# Mutating an antibody Fv against a YdeI/OmpD-associated protein

## The starting design

The starting design is an antibody Fv of 220 residues for which no reliable position on the target can be assigned. The target is a YdeI/OmpD-associated family protein from Reinekea, possibly a single domain of it. All structures and effects on binding described here are computed, not measured.

Target sequence: MKKKITTIEEYFTIGCGRCEKGSTPDCKVHTWAQELAMLRQIALSAGLVEELKWSQPCYTYQGTNIVIVSAFKQHAIMTFFKGSLLKDPENILHKPGPNSESGRVAKFTSVDDIKKYKNVLAGYIQEGIELVRAGKKVEKNTEKYVMPEELLVALESDPEFFEAFEQLTPGRQRSYFLHVSSAKQSKTRSTRALKIKPKVISGLGFNEYQKG

Starting design: VH: DVQLQESGPSLVKPSQTLSLTCSVTGDSVTSNAYSWIRKFPGNRLEYMGYVAYDGGTYYNPSLKSRISITRDTSKNQYYLDLNSVTTEDTATYYCANFGLDYWGQGTLVTVSA VL: DIVLTQSPATLSVTPGNSVSLSCRASQSLVDMLHWYQQKSHESPRLLIKYATKLDSGIPSRFSGSGSGTDFTLSINSVETEDFGMYFCQQALNWLRTFGGGTKLEIK

Residues are numbered sequentially along each chain, without an antibody numbering scheme, and binder residues are marked VH or VL. Each mutant is made from, and compared with, the best design so far, called the incumbent.

## VH F98H and VL L92R

VH F98 lies in CDR-H3 and VL L92 in CDR-L3, and neither has assignable contacts. Applied to this binder, the two mutations are predicted to yield a looser binder. The mutant also lacks a dependable pose, so no contact explains the decline.

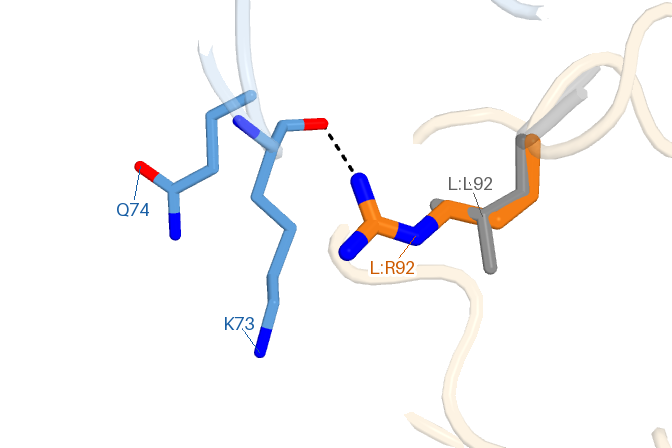
VL L92R near target K73 and Q74, with the old binder laid onto the new pose; the old side chain is gray, the new one orange and the target's residues blue. Here and below, any dashes link polar atoms that lie close in one sampled model; the text follows the consensus of the predictions, so the two can differ.

## VH A33V

VH A33, in CDR-H1, likewise has no known partner. When A33V is introduced, predicted binding is greatly improved. The Fv now takes a defined pose, with the valine resting on target I14. Its two extra methyl groups plausibly supply a hydrophobic contact that alanine is too short to make. The mutant becomes the incumbent.

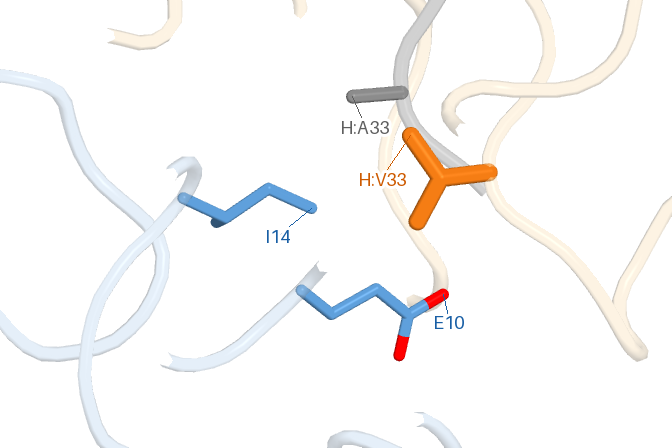
VH A33V with target E10 and I14.

## VH D54E

VH D54, in CDR-H2, only grazes target K3. Lengthening it to glutamate has essentially no effect on predicted binding. The glutamate hydrogen-bonds to target S23, while neighbouring VH Y53 gains contact with target I14 but loses its hydrogen bonds to T6 and E10. These changes may cancel, and the aspartate stays.

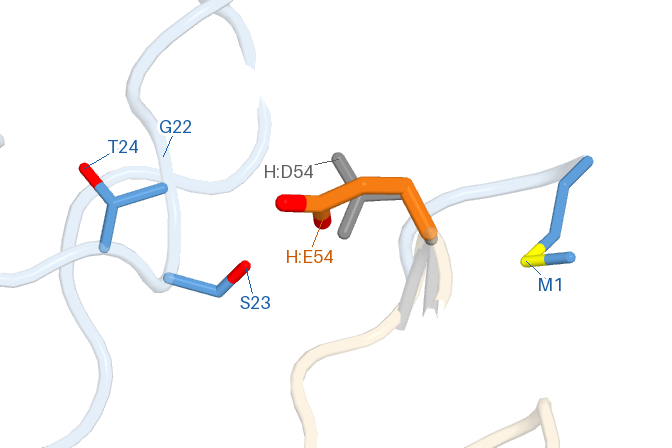
VH D54E with target M1, G22, S23 and T24, the old binder laid onto the new pose.

## VL S28E

VL S28, in CDR-L1, hydrogen-bonds through its backbone to target Q34. The binder bearing S28E is predicted to stick about as well as the incumbent. The glutamate keeps that bond, packs against Q34 and forms a salt bridge with target K115, while VL W94 loses a backbone bond to target T13. The bridge may be too exposed to add much, and the mutation is dropped.

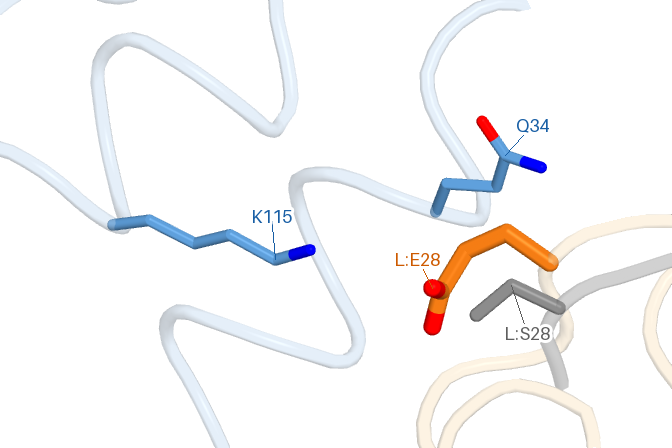
VL S28E with target Q34 and K115.

## VL W94Q/R96K

In CDR-L3, VL W94 lies against target P25 and shares a backbone hydrogen bond with T13, while VL R96 forms a salt bridge with target E9. With W94Q/R96K, binding is expected to fall sharply. No reliable pose remains. This incumbent may depend on the large ring or the arginine, but their contributions cannot be separated.

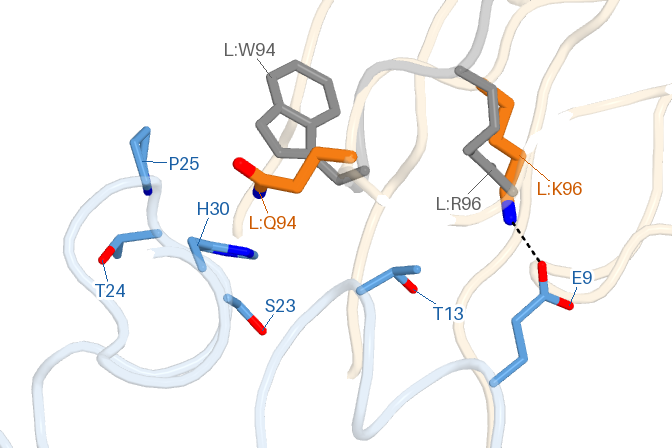
VL W94Q/R96K with target E9, T13, S23, P25 and H30.

## VH Y53F

VH Y53, in CDR-H2, packs against target K4, I5, T6 and E10 and hydrogen-bonds to the last two. Y53F is predicted to yield a much looser binder, again without a defined pose. Only the hydroxyl is removed, which suggests that it helps seat the loop. Its particular bonds are an incomplete explanation, however, since VH D54E loses hydrogen bonds to the same residues at no evident cost.

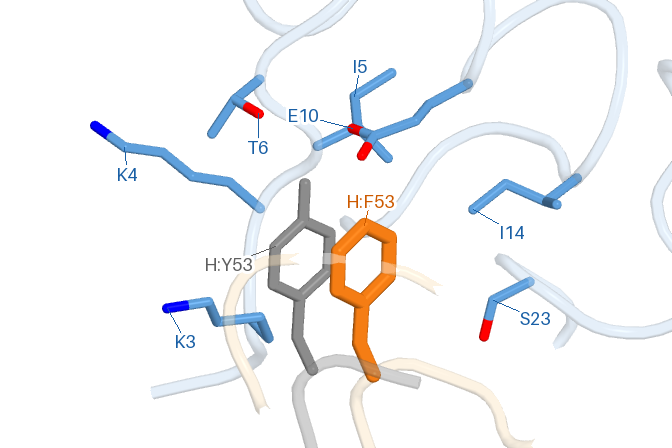
VH Y53F with target K4, I5, T6 and E10.

## VH G56D

VH G56, in CDR-H2, has no lasting contact with the target. When G56D is introduced, predicted binding is left essentially unchanged. The aspartate pairs with target K3, but VH Y50 loses its hydrogen bond to the backbone of target S23, perhaps an even exchange. The incumbent stands.

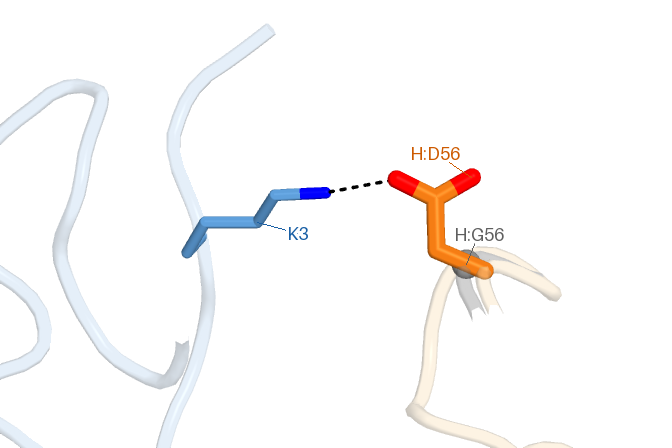
VH G56D with target K3.

## VH G56D/F98L

The same glycine mutation is combined with replacement of VH F98, which packs against target T13 and I14. The pair improves predicted binding. The aspartate makes no steady contact here, whereas the leucine covers target E10 as well as T13 and I14. VL Y50 gains a hydrogen bond to target E9, although VH V33 leaves I14 and VL W94 loses its backbone bond to T13.

Because G56D alone is neutral, the leucine is the likelier cause, perhaps fitting the helix surface better than a rigid ring. Both mutations pass into the incumbent.

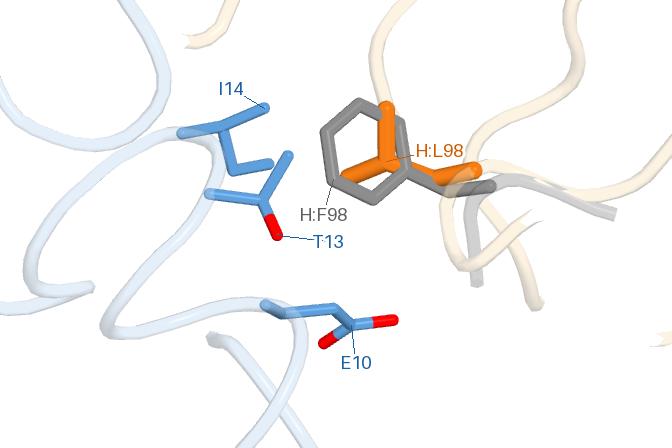
VH F98L with target E10, T13 and I14.

## VL D31I/L92G

VL D31, in CDR-L1, brushes target A37 and Q41, and VL L92 packs against target A33 and Q34. The binder bearing D31I/L92G is predicted to stick far worse than the incumbent, and its placement becomes uncertain. Glycine removes a packing side chain and may loosen the loop, while isoleucine removes a charge near target R40. Either could be responsible.

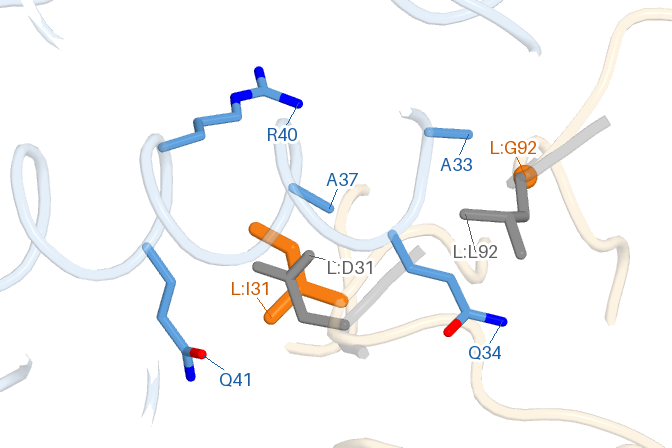
VL D31I/L92G with target A33, Q34, A37, R40 and Q41.

## VH Y58R and VL R96Q

VH Y58, in CDR-H2, lies against target T24 and P25, and VL R96 now packs against target T13. With both replaced, binding is expected to decrease. The new arginine retains only P25, the glutamine scarcely reaches T13, and VL W94 shifts from P25 to T13. Poorer packing at either mutated site could account for the loss.

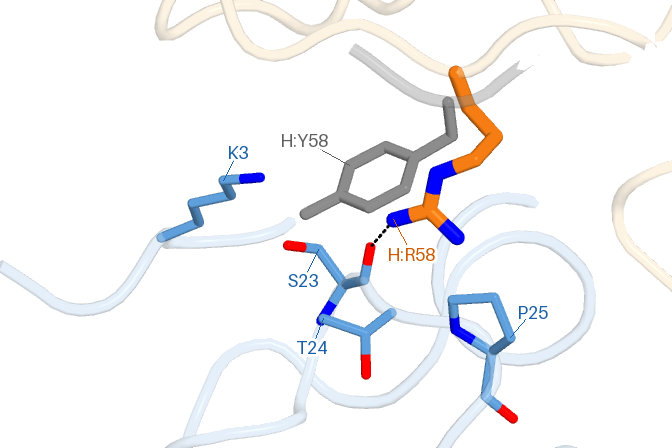
VH Y58R with target K3, S23, T24 and P25.

## VL R96K

This mutant changes only VL R96, the arginine resting on target T13. R96K is predicted to yield a looser binder. The lysine makes marginal contact with T13, and VH Y53 stops packing against target E10. Since the charge is conserved, arginine's reach or shape seems to matter in this incumbent.

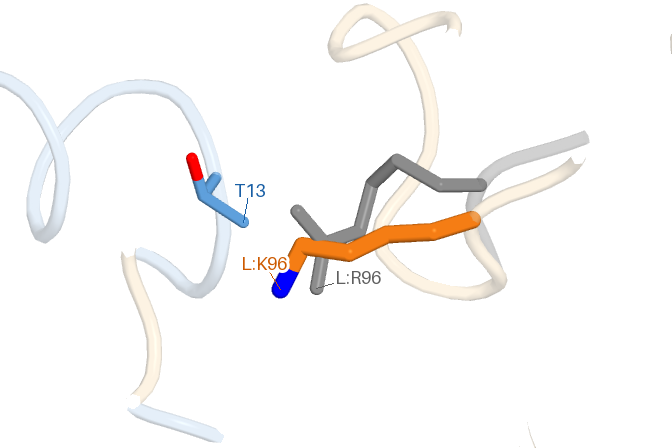
VL R96K with target T13.

## VL W94R/R96L

VL W94 rests on target P25, and VL R96 on T13. When W94R/R96L is introduced, predicted binding is weakened. The new arginine touches both target residues, but the leucine hardly meets T13. VH Y58 also loses target T24 and P25, and VH Y50 its bond to S23, so the cost may be spread over several sites.

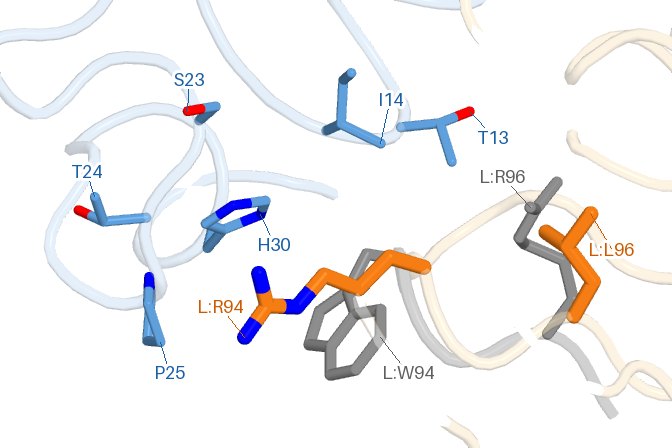
VL W94R/R96L with target T13, S23, T24 and P25.

## VL R96N

Here VL R96, still against target T13, becomes a short, neutral asparagine. The mutation impairs predicted binding. The asparagine finds no stable partner, and VL Y50 loses its hydrogen bond to target E9. The side chain is probably too short to reach the helix, and the incumbent is retained.

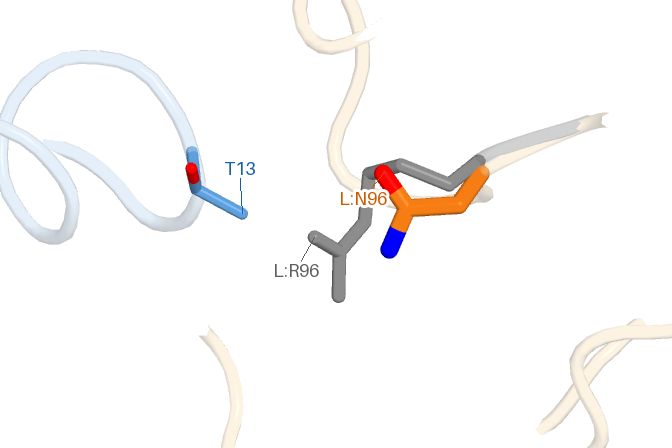
VL R96N with target T13.

## VL W94Q/R96K with VH D56 and L98

The earlier pair is applied to the present incumbent, in which VL W94 contacts target P25 and VL R96 contacts T13. The resulting binder is predicted to stick better than the incumbent. The glutamine hydrogen-bonds to the backbone of target T13 and S23 and packs against T13 and H30. The lysine forms a salt bridge with target E9 and a hydrogen bond to T13. VH V33 gains contact with target E10 and I14, while VH Y58 releases T24 and P25.

R96K alone is unfavourable in this background, so the gain requires the glutamine, which may give the lysine room to settle. Whether glutamine would suffice is untested. The same pair loses the pose before VH G56D/F98L, showing that its effect depends on the heavy chain. The mutant becomes the incumbent.

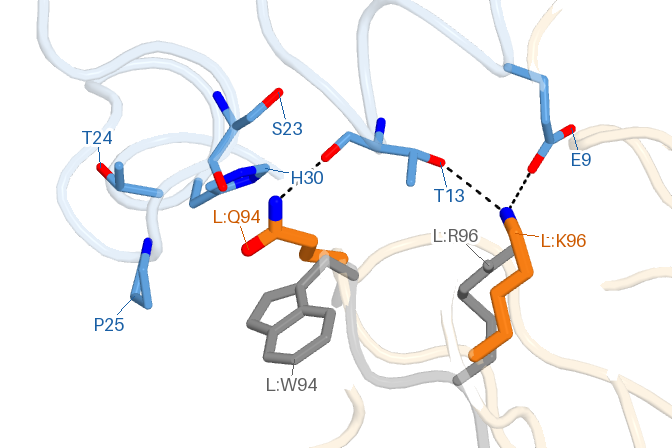
VL W94Q/R96K with target E9, T13, S23, P25 and H30.

## VH D56E/G99D

VH D56 now forms a salt bridge with target K2, and VH G99, in CDR-H3, lies just within reach of target E9. With D56E/G99D, binding is expected to stay about level. The glutamate gives up the bridge. The new aspartate hydrogen-bonds to target T7 and packs against T7 and E9, but sits near the like charge of E10, and VL Y50 loses its bond to E9. Gains and penalties apparently balance, and neither mutation is kept.

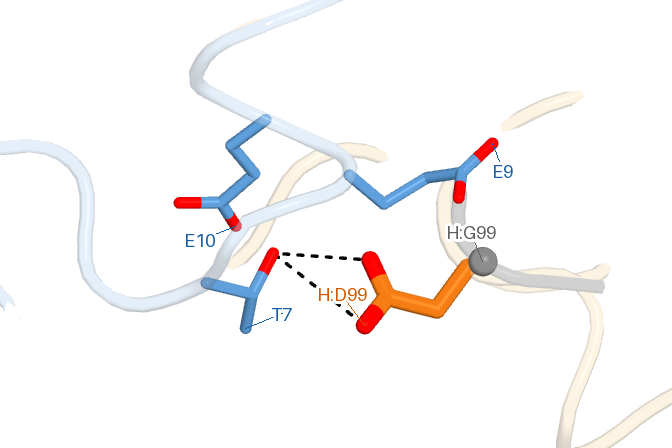
VH G99D with target T7, E9 and E10.

## VH D54W/L98R

VH D54 packs against target K2 and forms a salt bridge with it, while VH L98 covers target E10, T13 and I14. D54W/L98R is predicted to yield a far looser binder, with no dependable pose. The pair removes a charge partner and places a charge on a largely nonpolar contact, and either may be damaging.

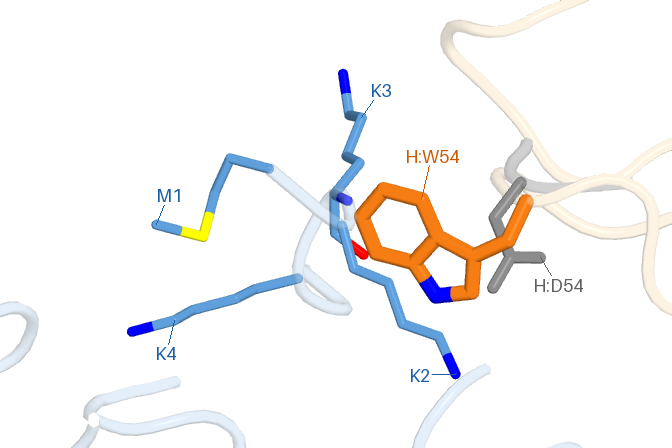
VH D54W with target M1, K2, K3 and K4, the mutant laid onto the earlier design's pose.

## The final design

The best design carries VH A33V/G56D/F98L and VL W94Q/R96K. It has a confidently modelled interface and is predicted to bind far better than the start.

Final design: VH: DVQLQESGPSLVKPSQTLSLTCSVTGDSVTSNVYSWIRKFPGNRLEYMGYVAYDGDTYYNPSLKSRISITRDTSKNQYYLDLNSVTTEDTATYYCANLGLDYWGQGTLVTVSA VL: DIVLTQSPATLSVTPGNSVSLSCRASQSLVDMLHWYQQKSHESPRLLIKYATKLDSGIPSRFSGSGSGTDFTLSINSVETEDFGMYFCQQALNQLKTFGGGTKLEIK

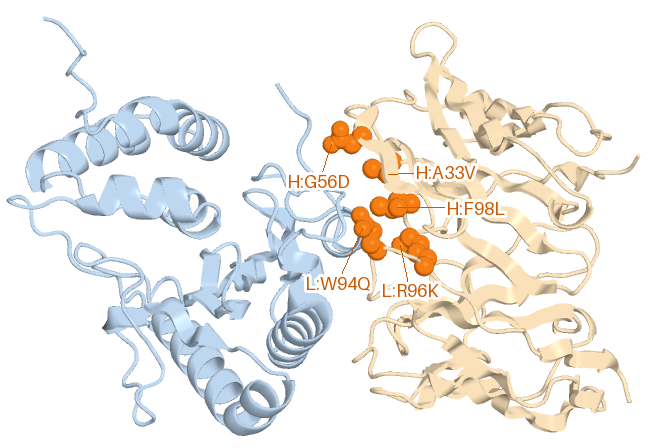
The whole final complex, with the target pale blue, the binder pale orange and the side chains that differ from the start as orange spheres.

## What the target wants

The predictions favor moderately sized aliphatic side chains at VH 33 and 98, packed with VH Y50 over the target's E10, T13 and I14. Beside this core they favor tyrosine at VH 53, and aspartates at VH 54 and 56 face target K2, although no trial shows a gain from either charge alone. Target E9 is met by VL H34, Y50 and K96, and glutamine at VL 94 links the backbone of target T13 and S23. VL V30, M32 and L92 pack along the helix bearing target A33, Q34 and A37, with VL D31 pairing with target R40.

The predictions argue against removing the VH 53 hydroxyl or shortening VL 96 on its own, and, less certainly because these mutations come in pairs, against charge at VH 98 or glycine at VL 92. Extra peripheral salt bridges bring little. Lysine at VL 96 is favored only together with glutamine at VL 94, and only with the VH G56D/F98L pair in place.